# Antibody Fv variants against a bacterial DUF3892 domain-containing protein

Target sequence: MNKVTCITKPNRDSRYDAIQKLAGTKEDDGGRWSCTRQECVAYIEKGYKFYVNVSGHKVYLIVGTSANGNKYVRTDPDQDAADNLLSLPECP

Starting Fv (H: marks heavy-chain and L: light-chain residues, numbered sequentially along each chain; unprefixed residues are the target's): VH: QVQLQESGAELVRPGASVKLSCKASGYTFTKYIMNWVKQRPGQGLEWIGNILPRSGGTNYNQKFKDKATLTVDKSSNTAYIQLSSPTSEDSAVYYCTRGGDILDYWGQGTTLTVSA VL: DIQLTQSPALMSASPGEKVTMTCSASSSITYVYWYQQKPRSSPKPWIYLTSKLVSGVPARFSGSGSGTSYSLTISSMEAEDAATYYCQQNNDVPITFGGGTKLELK

Backbone model:
Amino acid sequence: MNKVTCITKPNRDSRYDAIQKLAGTKEDDGGRWSCTRQECVAYIEKGYKFYVNVSGHKVYLIVGTSANGNKYVRTDPDQDAADNLLSLPECP
Amino acid sequence: QVQLQESGAELVRPGASVKLSCKASGYTFTKYIMNWVKQRPGQGLEWIGNILPRSGGTNYNQKFKDKATLTVDKSSNTAYIQLSSPTSEDSAVYYCTRGGDILDYWGQGTTLTVSA
Amino acid sequence: DIQLTQSPALMSASPGEKVTMTCSASSSITYVYWYQQKPRSSPKPWIYLTSKLVSGVPARFSGSGSGTSYSLTISSMEAEDAATYYCQQNNDVPITFGGGTKLELK
Repeated sequence: MNKVTCITKPNRDSRYDAIQKLAGTKEDDGGRWSCTRQECVAYIEKGYKFYVNVSGHKVYLIVGTSANGNKYVRTDPDQDAADNLLSLPECP
Repeated sequence: QVQLQESGAELVRPGASVKLSCKASGYTFTKYIMNWVKQRPGQGLEWIGNILPRSGGTNYNQKFKDKATLTVDKSSNTAYIQLSSPTSEDSAVYYCTRGGDILDYWGQGTTLTVSA
Repeated sequence: DIQLTQSPALMSASPGEKVTMTCSASSSITYVYWYQQKPRSSPKPWIYLTSKLVSGVPARFSGSGSGTSYSLTISSMEAEDAATYYCQQNNDVPITFGGGTKLELK
């Protein structure tokens, strides 16, 4: 399982479809990872799990499709009314 | 209007288990984490734990894991905290409060008094 | 567990004075959250994500900080600002609060 700890987007007001990169840690060994939006989409579609930790609850990432047909990542809106993925700090 | 209505004040003897309730209205109960917070008179705030009503999944402050049990009833939009084996140190105001980020709505608080 | 230490525990201010209170974390956190509590009332959400005001909070309030050091500032004290203010972290479970700063009208 892959915990997301930071994102890269063009500015702080950018929405989900503007997220460019994600990074975080692995649960099994604490190892760090990073990926582009496209890589993260591909991993999710292969069955890999990515989540944001919201007060001890895992909120999983899902694949969304923009109006232009481009795939992006977001949290499940049924479990993240506060959009916690968008509030993560900028990746270094 | 989001409202969290807590049960009324309780006076209990030491060791007599007590269950406090928090009825939610004005929002989709299953979409928001519910937290419980303890405040002793003249003291600060202590987070007890939380529950996600959709799954029933819980997280506890280790200090309270043998004291508090958090549950929900999705059919009545109600969250519960059960306190086992109360002592005078459990005398406090207990708040339910909604959120996984900021705690944006709070109940009015339930005063629990555990008699000596 | 992340401990939050608020300073001062108690302070007074006259109307119009600038007020600053601090919240120090035992380890680095990303955001701090602030709550206002008046006697016999529940805490109210006040500042989120370190610096953003909750809807309805007067513009004289501000929040700032990063890492282990955070603050809440009132640019000009009003009588209605007398209350206890708590900081909170949500970086790690357990969620923890500071001990509070009680602000009194002088």

All structures and effects on binding described here come from computation, and none has been measured.

## 1. CDR-H2 and CDR-L3

The first variant combines H:G57->Q and H:N59->Q in CDR-H2 with L:I95->A in CDR-L3. It is expected to be a weaker binder than the starting design, which remains the incumbent.

In the incumbent, H:N59 rests against G56 and hydrogen bonds to its backbone and to H57. H:G57 only grazes H57, as L:I95 does S55. Glutamine keeps the amide of asparagine but carries it one carbon farther out, which may spoil those bonds. The variant cannot be placed reliably on the target, so this explanation is tentative.

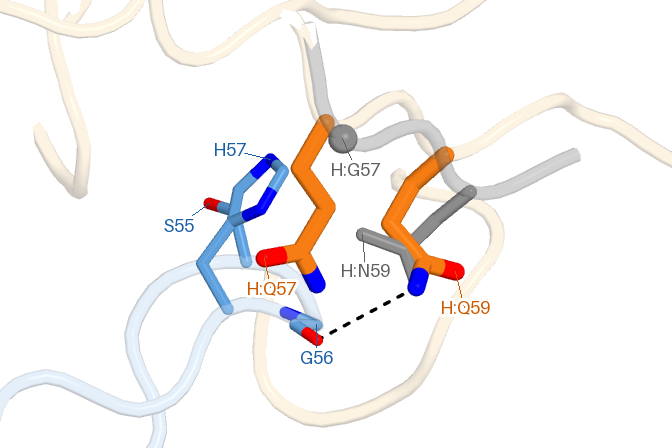
H:N59->Q and H:G57->Q near S55, G56 and H57, with old side chains in gray, new ones in orange and target residues in blue. In every panel, a dashed line is a polar contact in that particular model; a bond that most other predictions lack is treated as absent in the text.

## 2. CDR-H3

H:D101->L, a single mutation in CDR-H3, is predicted to stabilize the complex. The variant becomes the incumbent.

The aspartate makes only marginal contact with N84, in a short target helix, whereas leucine settles against it. Burying a carboxylate without a good partner is costly, so an uncharged side chain of similar size probably covers this surface more cheaply.

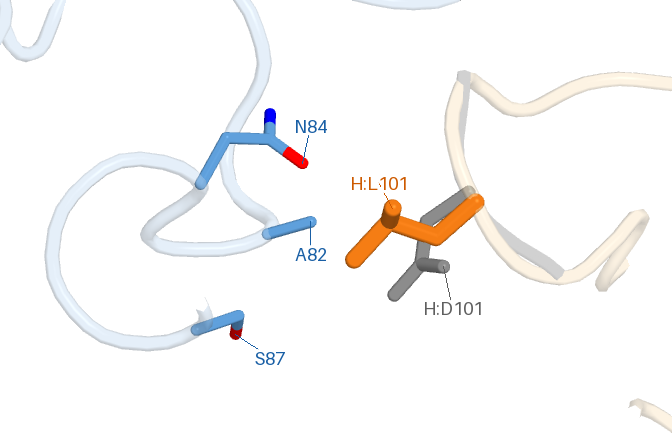
H:D101->L beside A82, N84 and S87.

## 3. CDR-L1 and CDR-L3

With L:I29->V and L:T30->A in CDR-L1 and L:I95->Y in CDR-L3, predicted binding is greatly reduced. The incumbent stays.

Beforehand, L:I29 has no consistent target contact, L:T30 brushes P89 and L:I95 brushes S55. The variant has no dependable binding mode, and such light contacts do not explain so large a loss. Tyrosine might crowd the S55 loop, or the smaller residues might loosen CDR-L1.

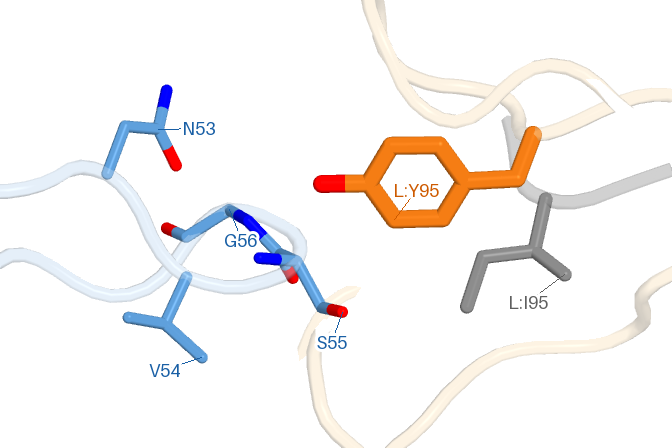
L:I95->Y near N53, V54, S55 and G56.

## 4. CDR-H2 and CDR-L2

This variant carries H:L52->W and H:N59->H in CDR-H2 and L:L49->Y in CDR-L2. It is expected to be a stronger binder, and all three mutations are carried forward.

H:L52 lies against H57, while the larger tryptophan reaches D80 and A81. Histidine preserves the asparagine's hydrogen bonds to the G56 backbone and H57, and adds ring contact with H57. L:Y49 meets P89, where the leucine had no regular partner.

The Fv also shifts. H:K31 forms a main-chain hydrogen bond with A82, H:Y32 moves from A81 to A82 and D83, and H:I33 leaves V54. L:K52 is no longer close to the similarly charged R12. Broader aromatic contact and less repulsion could both help, but no one mutation can be credited.

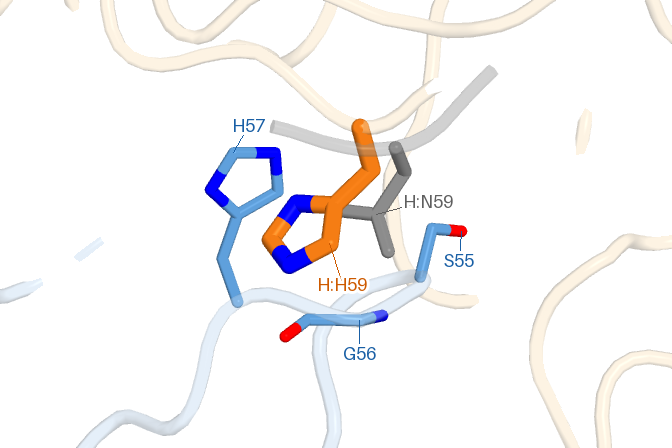
H:N59->H beside S55, G56 and H57.

## 5. CDR-H2 and CDR-H3

H:W52->L in CDR-H2, together with H:G100->A and H:I102->T in CDR-H3, is predicted to destabilize the complex severely. The incumbent is retained.

No convincing arrangement emerges for this variant. In the incumbent, H:W52 covers D80 and A81, the H:G100 backbone hydrogen bonds to S55 and D83, and H:I102 just reaches D83. Leucine at H:52 was compatible with docking in earlier designs, which casts some suspicion on CDR-H3. Even a methyl group at H:100 may hinder the backbone's close approach.

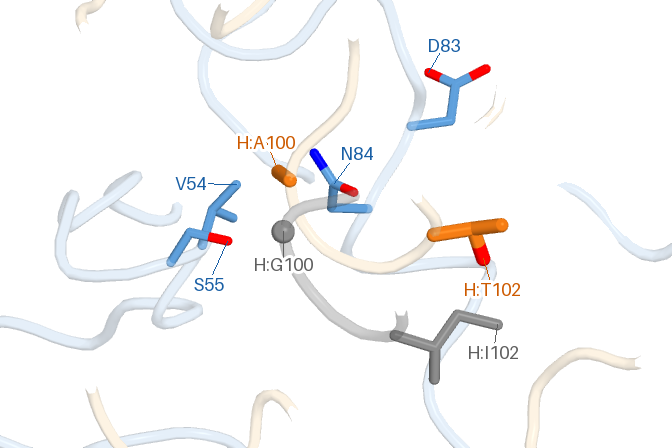
H:G100->A and H:I102->T near V54, S55, D83 and N84.

## 6. CDR-L1

On its own, L:Y31->L in CDR-L1 reduces predicted binding, and the incumbent keeps its tyrosine.

That tyrosine spans T5 and P89 and hydrogen bonds to the T5 backbone. Leucine holds only P89, and neighboring L:T30 also loses T5. L:Y49 gains contact with L88 and a hydrogen bond to the S87 backbone, apparently too little to compensate. In this orientation, the tyrosine's reach and hydroxyl seem to tie CDR-L1 to T5.

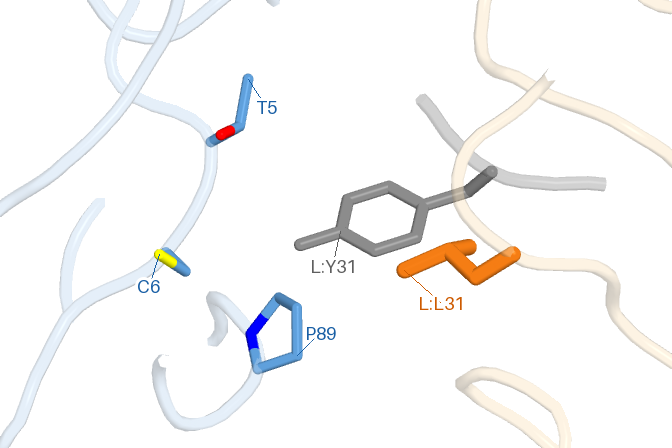
L:Y31->L near T5, C6 and P89.

## 7. CDR-L1 and CDR-L3

Next come L:T30->I and L:Y31->N in CDR-L1, with L:N90->L in CDR-L3. A weaker binder is expected, so the incumbent stands.

Isoleucine maintains the threonine's contact with T5. The short asparagine at L:31, however, loses T5 and only skims P89. L:90 stays peripheral, with faint contact to N53 and S55 before and S55 alone after. L:Y49 again picks up the S87 backbone. The resemblance to variant 6 suggests that losing the tyrosine contributes.

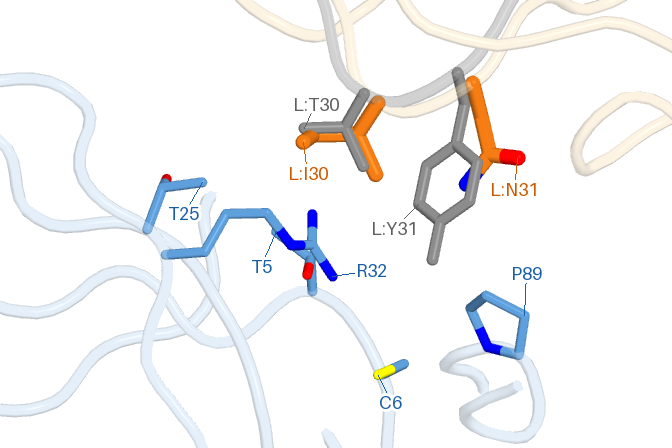
L:Y31->N and L:T30->I near T5, C6, T25, R32 and P89.

## 8. CDR-H1 and the light-chain loops

The mutations are H:I33->L in CDR-H1, L:T30->Q in CDR-L1, L:Y49->F in CDR-L2 and L:N91->I in CDR-L3. Together they are predicted to destabilize the complex and are not adopted.

Locally, little is lost. H:L33 adds V54 to its H57 contact, L:Q30 still meets T5, and L:F49 adds S87 to P89. L:I91 keeps the hydrogen bond to K3, which uses the binder's backbone. Elsewhere, the main-chain bond between H:G100 and S55 disappears, as does the bond from L:Y31 to the T5 backbone. These indirect losses may outweigh the extra packing.

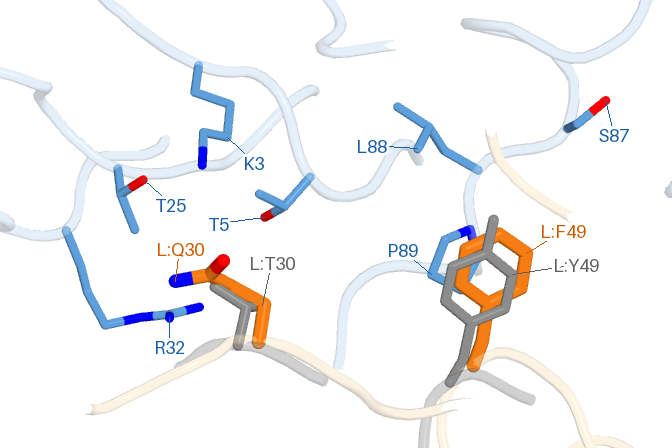
L:Y49->F and L:T30->Q near K3, T5, S87, L88 and P89.

## 9. CDR-H3, CDR-L1 and CDR-L3

H:G100->S and H:L101->Q in CDR-H3 accompany L:Y31->Q in CDR-L1 and L:N91->R in CDR-L3. Predicted binding is reduced, leaving the incumbent in place.

H:L101 lies across D83, N84, S87 and L88. Glutamine hydrogen bonds to N84 and S87 but packs only against S87. H:S100 bonds to N84 and keeps a backbone bond to S55, while giving up the glycine's main-chain pairing with S55 and its bond to D83. L:Q31 abandons T5 and P89 for a glancing contact with S87, and L:R91 loses K3.

As the Fv shifts, H:K31 and H:Y32 move toward A81, and H:W52 leaves D80. The new hydrogen bonds, which must compete with water, probably fail to repay the lost contacts.

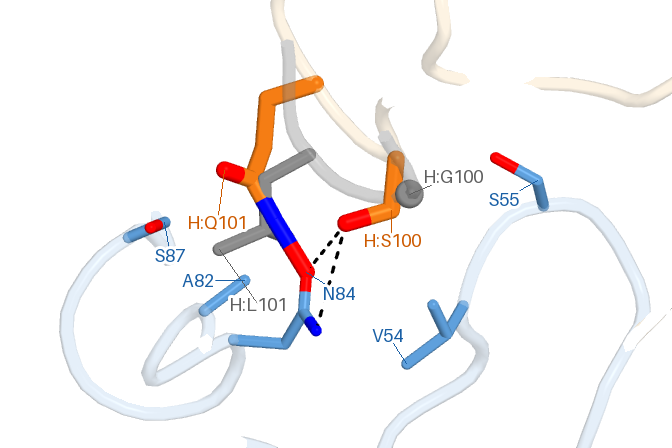
H:L101->Q and H:G100->S near V54, S55, A82, N84 and S87, with the old binder laid onto the new pose.

## 10. The heavy-chain loops and CDR-L3

A variant with H:Y32->A in CDR-H1, H:G57->A in CDR-H2, H:I102->T in CDR-H3 and L:I95->W in CDR-L3 is expected to be a weaker binder. The incumbent is unchanged.

Alanine at H:32 cannot replace the ring that covers A82 and D83. H:57 and H:102 remain at the fringes of H57 and D83, respectively. L:W95 makes fuller contact with S55 than isoleucine does, and H:N50 gains a hydrogen bond to that serine while H:G100 loses one. Removing the tyrosine is a plausible cost, although the rearrangement around S55 may also matter.

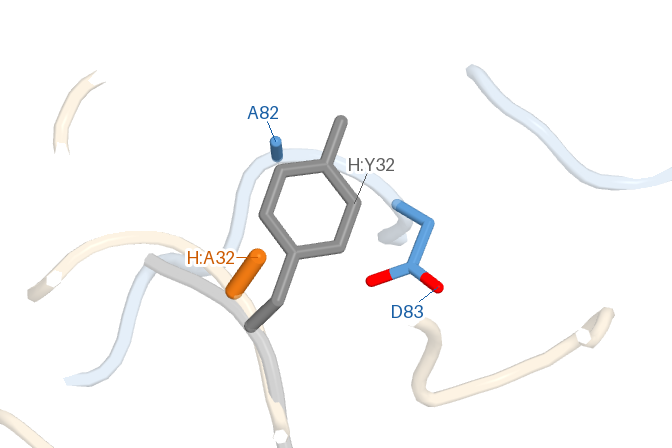
H:Y32->A beside A82 and D83.

## 11. CDR-H2 and CDR-L1

Here H:R54->Y, H:S55->T and H:G57->L in CDR-H2 are joined by L:Y31->L in CDR-L1. Predicted binding is greatly improved, and this variant becomes the incumbent.

H:R54 hydrogen bonds to the backbones of D78 and D80, whereas tyrosine lies against Q79. H:55 has no lasting target contact before or after, and H:57 still only grazes H57. L:L31 keeps P89 and gives up T5.

The Fv settles into a different orientation. H:K31 exchanges its main-chain bond with A82 for a hydrogen bond to the P77 backbone and contact along D78 and Q79. H:Y32 leaves D83, and H:W52 leaves D80. A better fit to the P77–A81 loop may underlie the gain. L:Y31->L was unfavorable alone in variant 6, so either the CDR-H2 mutations outweigh its cost or the new orientation removes it.

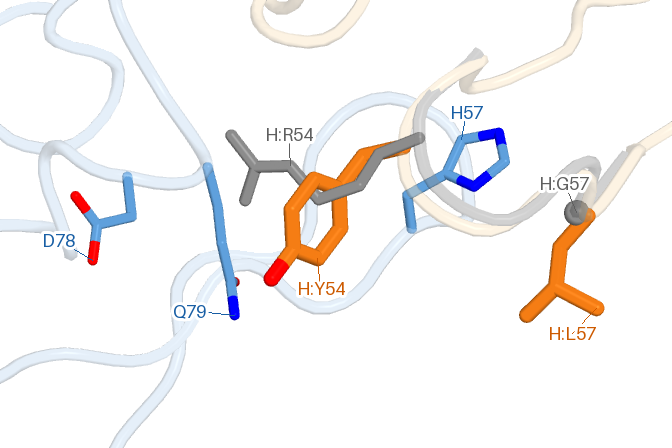
H:R54->Y and H:G57->L near H57, D78 and Q79, with the old binder laid onto the new pose.

## 12. CDR-L1

The single mutation L:Y33->F in CDR-L1 is predicted to destabilize the complex. It is not carried forward.

Removing the hydroxyl ends a slight contact with S87. Farther away, H:L101 loses V54 and its backbone hydrogen bond to N84, and H:K31 loses its main-chain bond with A81, while L:K52 gains contact with R12. The tyrosine may help position CDR-H3, since its own target contact seems too small to explain the effect.

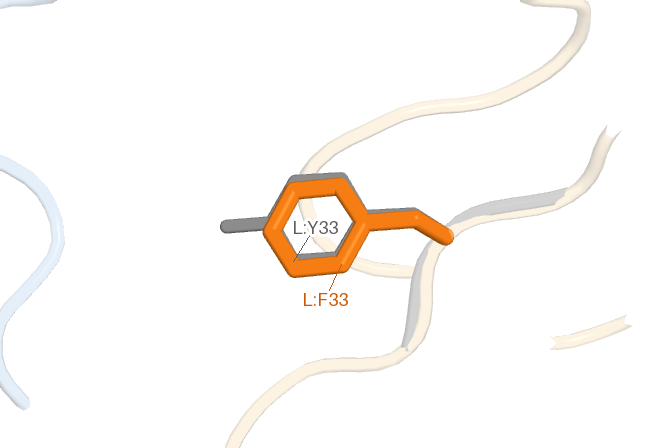
L:Y33->F, with the old binder laid onto the new pose and no target residue close enough to be drawn.

## 13. CDR-H3, CDR-L1 and CDR-L2

Combining H:L101->K in CDR-H3, L:L31->E and L:Y33->A in CDR-L1, and L:Y49->W in CDR-L2 reduces predicted binding. The incumbent holds.

Lysine retains S87 and the backbone bond to N84, but loses the leucine's packing against V54 and N84. L:E31 only brushes S87 and P89, where leucine sat against the proline, and L:A33 no longer reaches S87. L:W49 preserves contact with R12 and S87, now bonding to the serine's backbone. L:N90 gains a hydrogen bond to S55. Putting charges where leucines met nonpolar surface is a likely liability, and the L:33 hydroxyl is again missing.

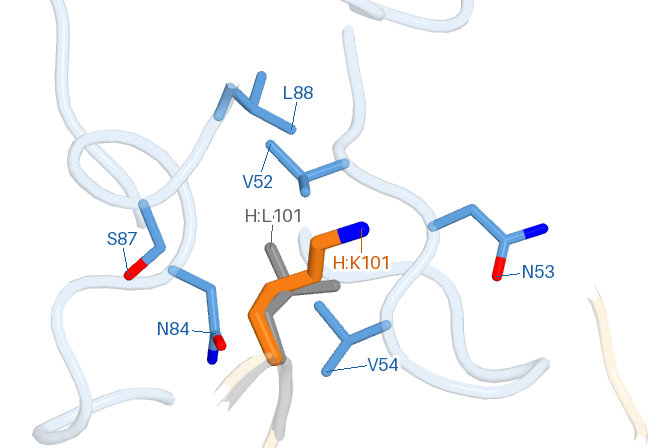
H:L101->K near V52, N53, V54, N84, S87 and L88.

## 14. The heavy-chain loops and CDR-L2

This variant has H:K31->R in CDR-H1, H:N50->R in CDR-H2, H:L101->F in CDR-H3 and L:Y49->T in CDR-L2. It is expected to be a much weaker binder than the incumbent, which is kept.

Each mutation replaces a well-engaged residue. H:K31 runs along the P77–A81 loop, H:N50 hydrogen bonds to the S55 backbone and H57, H:L101 fits among V54, N84 and S87, and L:Y49 spans R12 and S87. Arginine at H:50 and phenylalanine at H:101 may be too large, and threonine too short. Without a trustworthy model of the complex, these possibilities cannot be separated.

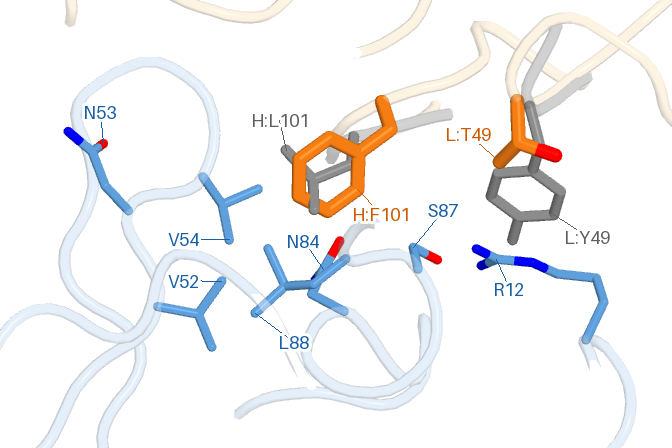
H:L101->F and L:Y49->T near R12, V54, N84 and S87, with the variant laid onto the earlier design's pose.

## 15. CDR-H2, CDR-L1 and CDR-L2

H:L57->R in CDR-H2, L:T30->Y in CDR-L1, and L:Y49->R and L:K52->L in CDR-L2 are predicted to destabilize the complex substantially. None is retained.

H:57 stays marginal at H57, and L:30 keeps P89. The clearer changes are in CDR-L2. Leucine at L:52 contacts R12 but forfeits the salt bridge with D13. Arginine at L:49 still lies against S87, but loses the tyrosine's hydrogen bond there and its contact with R12, which may repel it. H:L101 also loses V54 and its backbone bond to N84. Poorer charge pairing probably contributes.

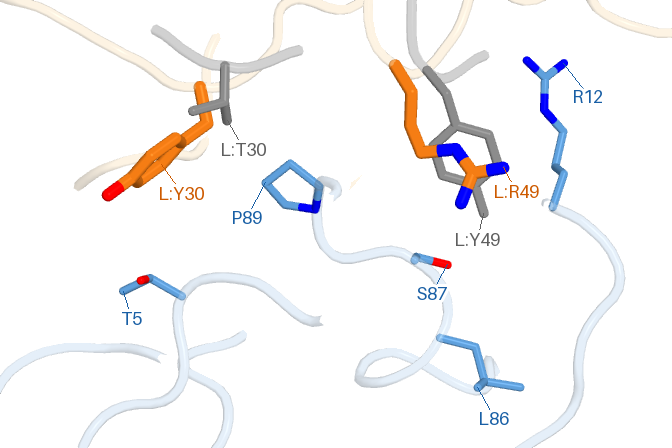
L:Y49->R and L:T30->Y near T5, R12, L86, S87 and P89.

## 16. CDR-H1, CDR-H2 and CDR-L3

With H:I33->L in CDR-H1, H:N50->F in CDR-H2 and L:I95->Y in CDR-L3, predicted binding is sharply reduced. The incumbent remains.

All three positions face the V54–H57 turn. H:I33 contacts V54 and H57, H:N50 hydrogen bonds to the S55 backbone and H57, and L:I95 rests on S55. The variant's placement is too uncertain to read new contacts. Phenylalanine cannot make the asparagine's side-chain bonds, and the added rings may crowd the turn. L:I95->Y also appears in variant 3, with a similar outcome, but is never tested alone.

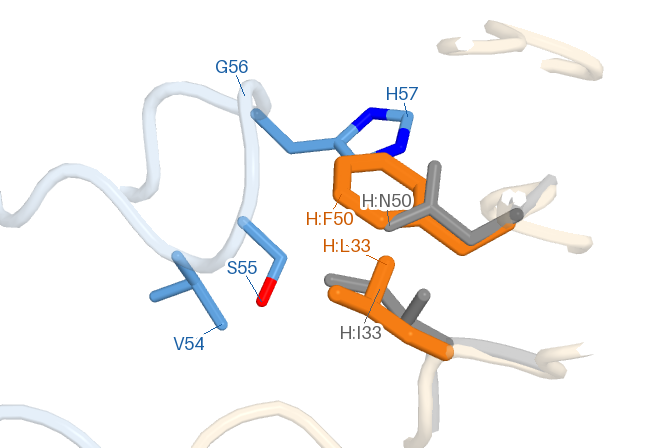
H:I33->L and H:N50->F near V54, S55, G56 and H57, with the variant laid onto the earlier design's pose.

## The resulting design

Variant 11 is the best overall and is expected to be a much stronger binder than the starting Fv, although confidence in its modelled interface is only moderate. It carries H:L52->W, H:R54->Y, H:S55->T, H:G57->L, H:N59->H, H:D101->L, L:Y31->L and L:L49->Y.

Its sequence: VH: QVQLQESGAELVRPGASVKLSCKASGYTFTKYIMNWVKQRPGQGLEWIGNIWPYTGLTHYNQKFKDKATLTVDKSSNTAYIQLSSPTSEDSAVYYCTRGGLILDYWGQGTTLTVSA VL: DIQLTQSPALMSASPGEKVTMTCSASSSITLVYWYQQKPRSSPKPWIYYTSKLVSGVPARFSGSGSGTSYSLTISSMEAEDAATYYCQQNNDVPITFGGGTKLELK

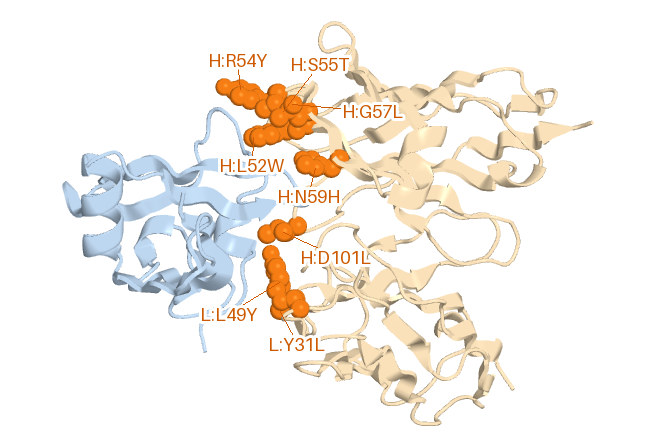
The whole final complex, with the target in pale blue, the binder in pale orange and side chains that differ from the start as orange spheres.

## What the predictions favor on this target

At the V54–H57 turn, the predictions favor compact hydrogen-bonding residues with nonpolar support. H:N50, H:H59 and the H:G100 backbone provide the bonds, flanked by H:I33, L:V93 and L:I95. Every variant that replaces H:N50, H:G100 or L:I95 has reduced predicted binding, though always alongside other mutations.

Between V54 and the N84–S87 helix, H:101 is best served by a medium-sized hydrophobic side chain. Leucine over aspartate is the only gain traced to a single mutation, and variants with glutamine, lysine or phenylalanine here all fare worse. The hydroxyl of L:Y33 is also worth keeping, apparently as indirect support.

Along the P77–A82 loop, the favored design combines the long H:K31 side chain and its backbone hydrogen bond with aromatic rings at H:Y32, H:W52 and H:Y54. The tryptophan also reaches H57 and V59.

On the light-chain side, L:Y49 offers a ring to R12 and a hydrogen bond to S87, L:K52 supplies a positive charge for D13, and uncharged L:T30 and L:L31 cover P89. The preference at L:31 may depend on how the Fv sits.

The predictions argue against crowding the S55 turn, placing charges at H:101 or L:31, and setting a positive side chain at L:49 while removing the partner of D13. These cautions rest largely on combined mutations, so they are less certain than the preferences for H:L101 and L:Y33.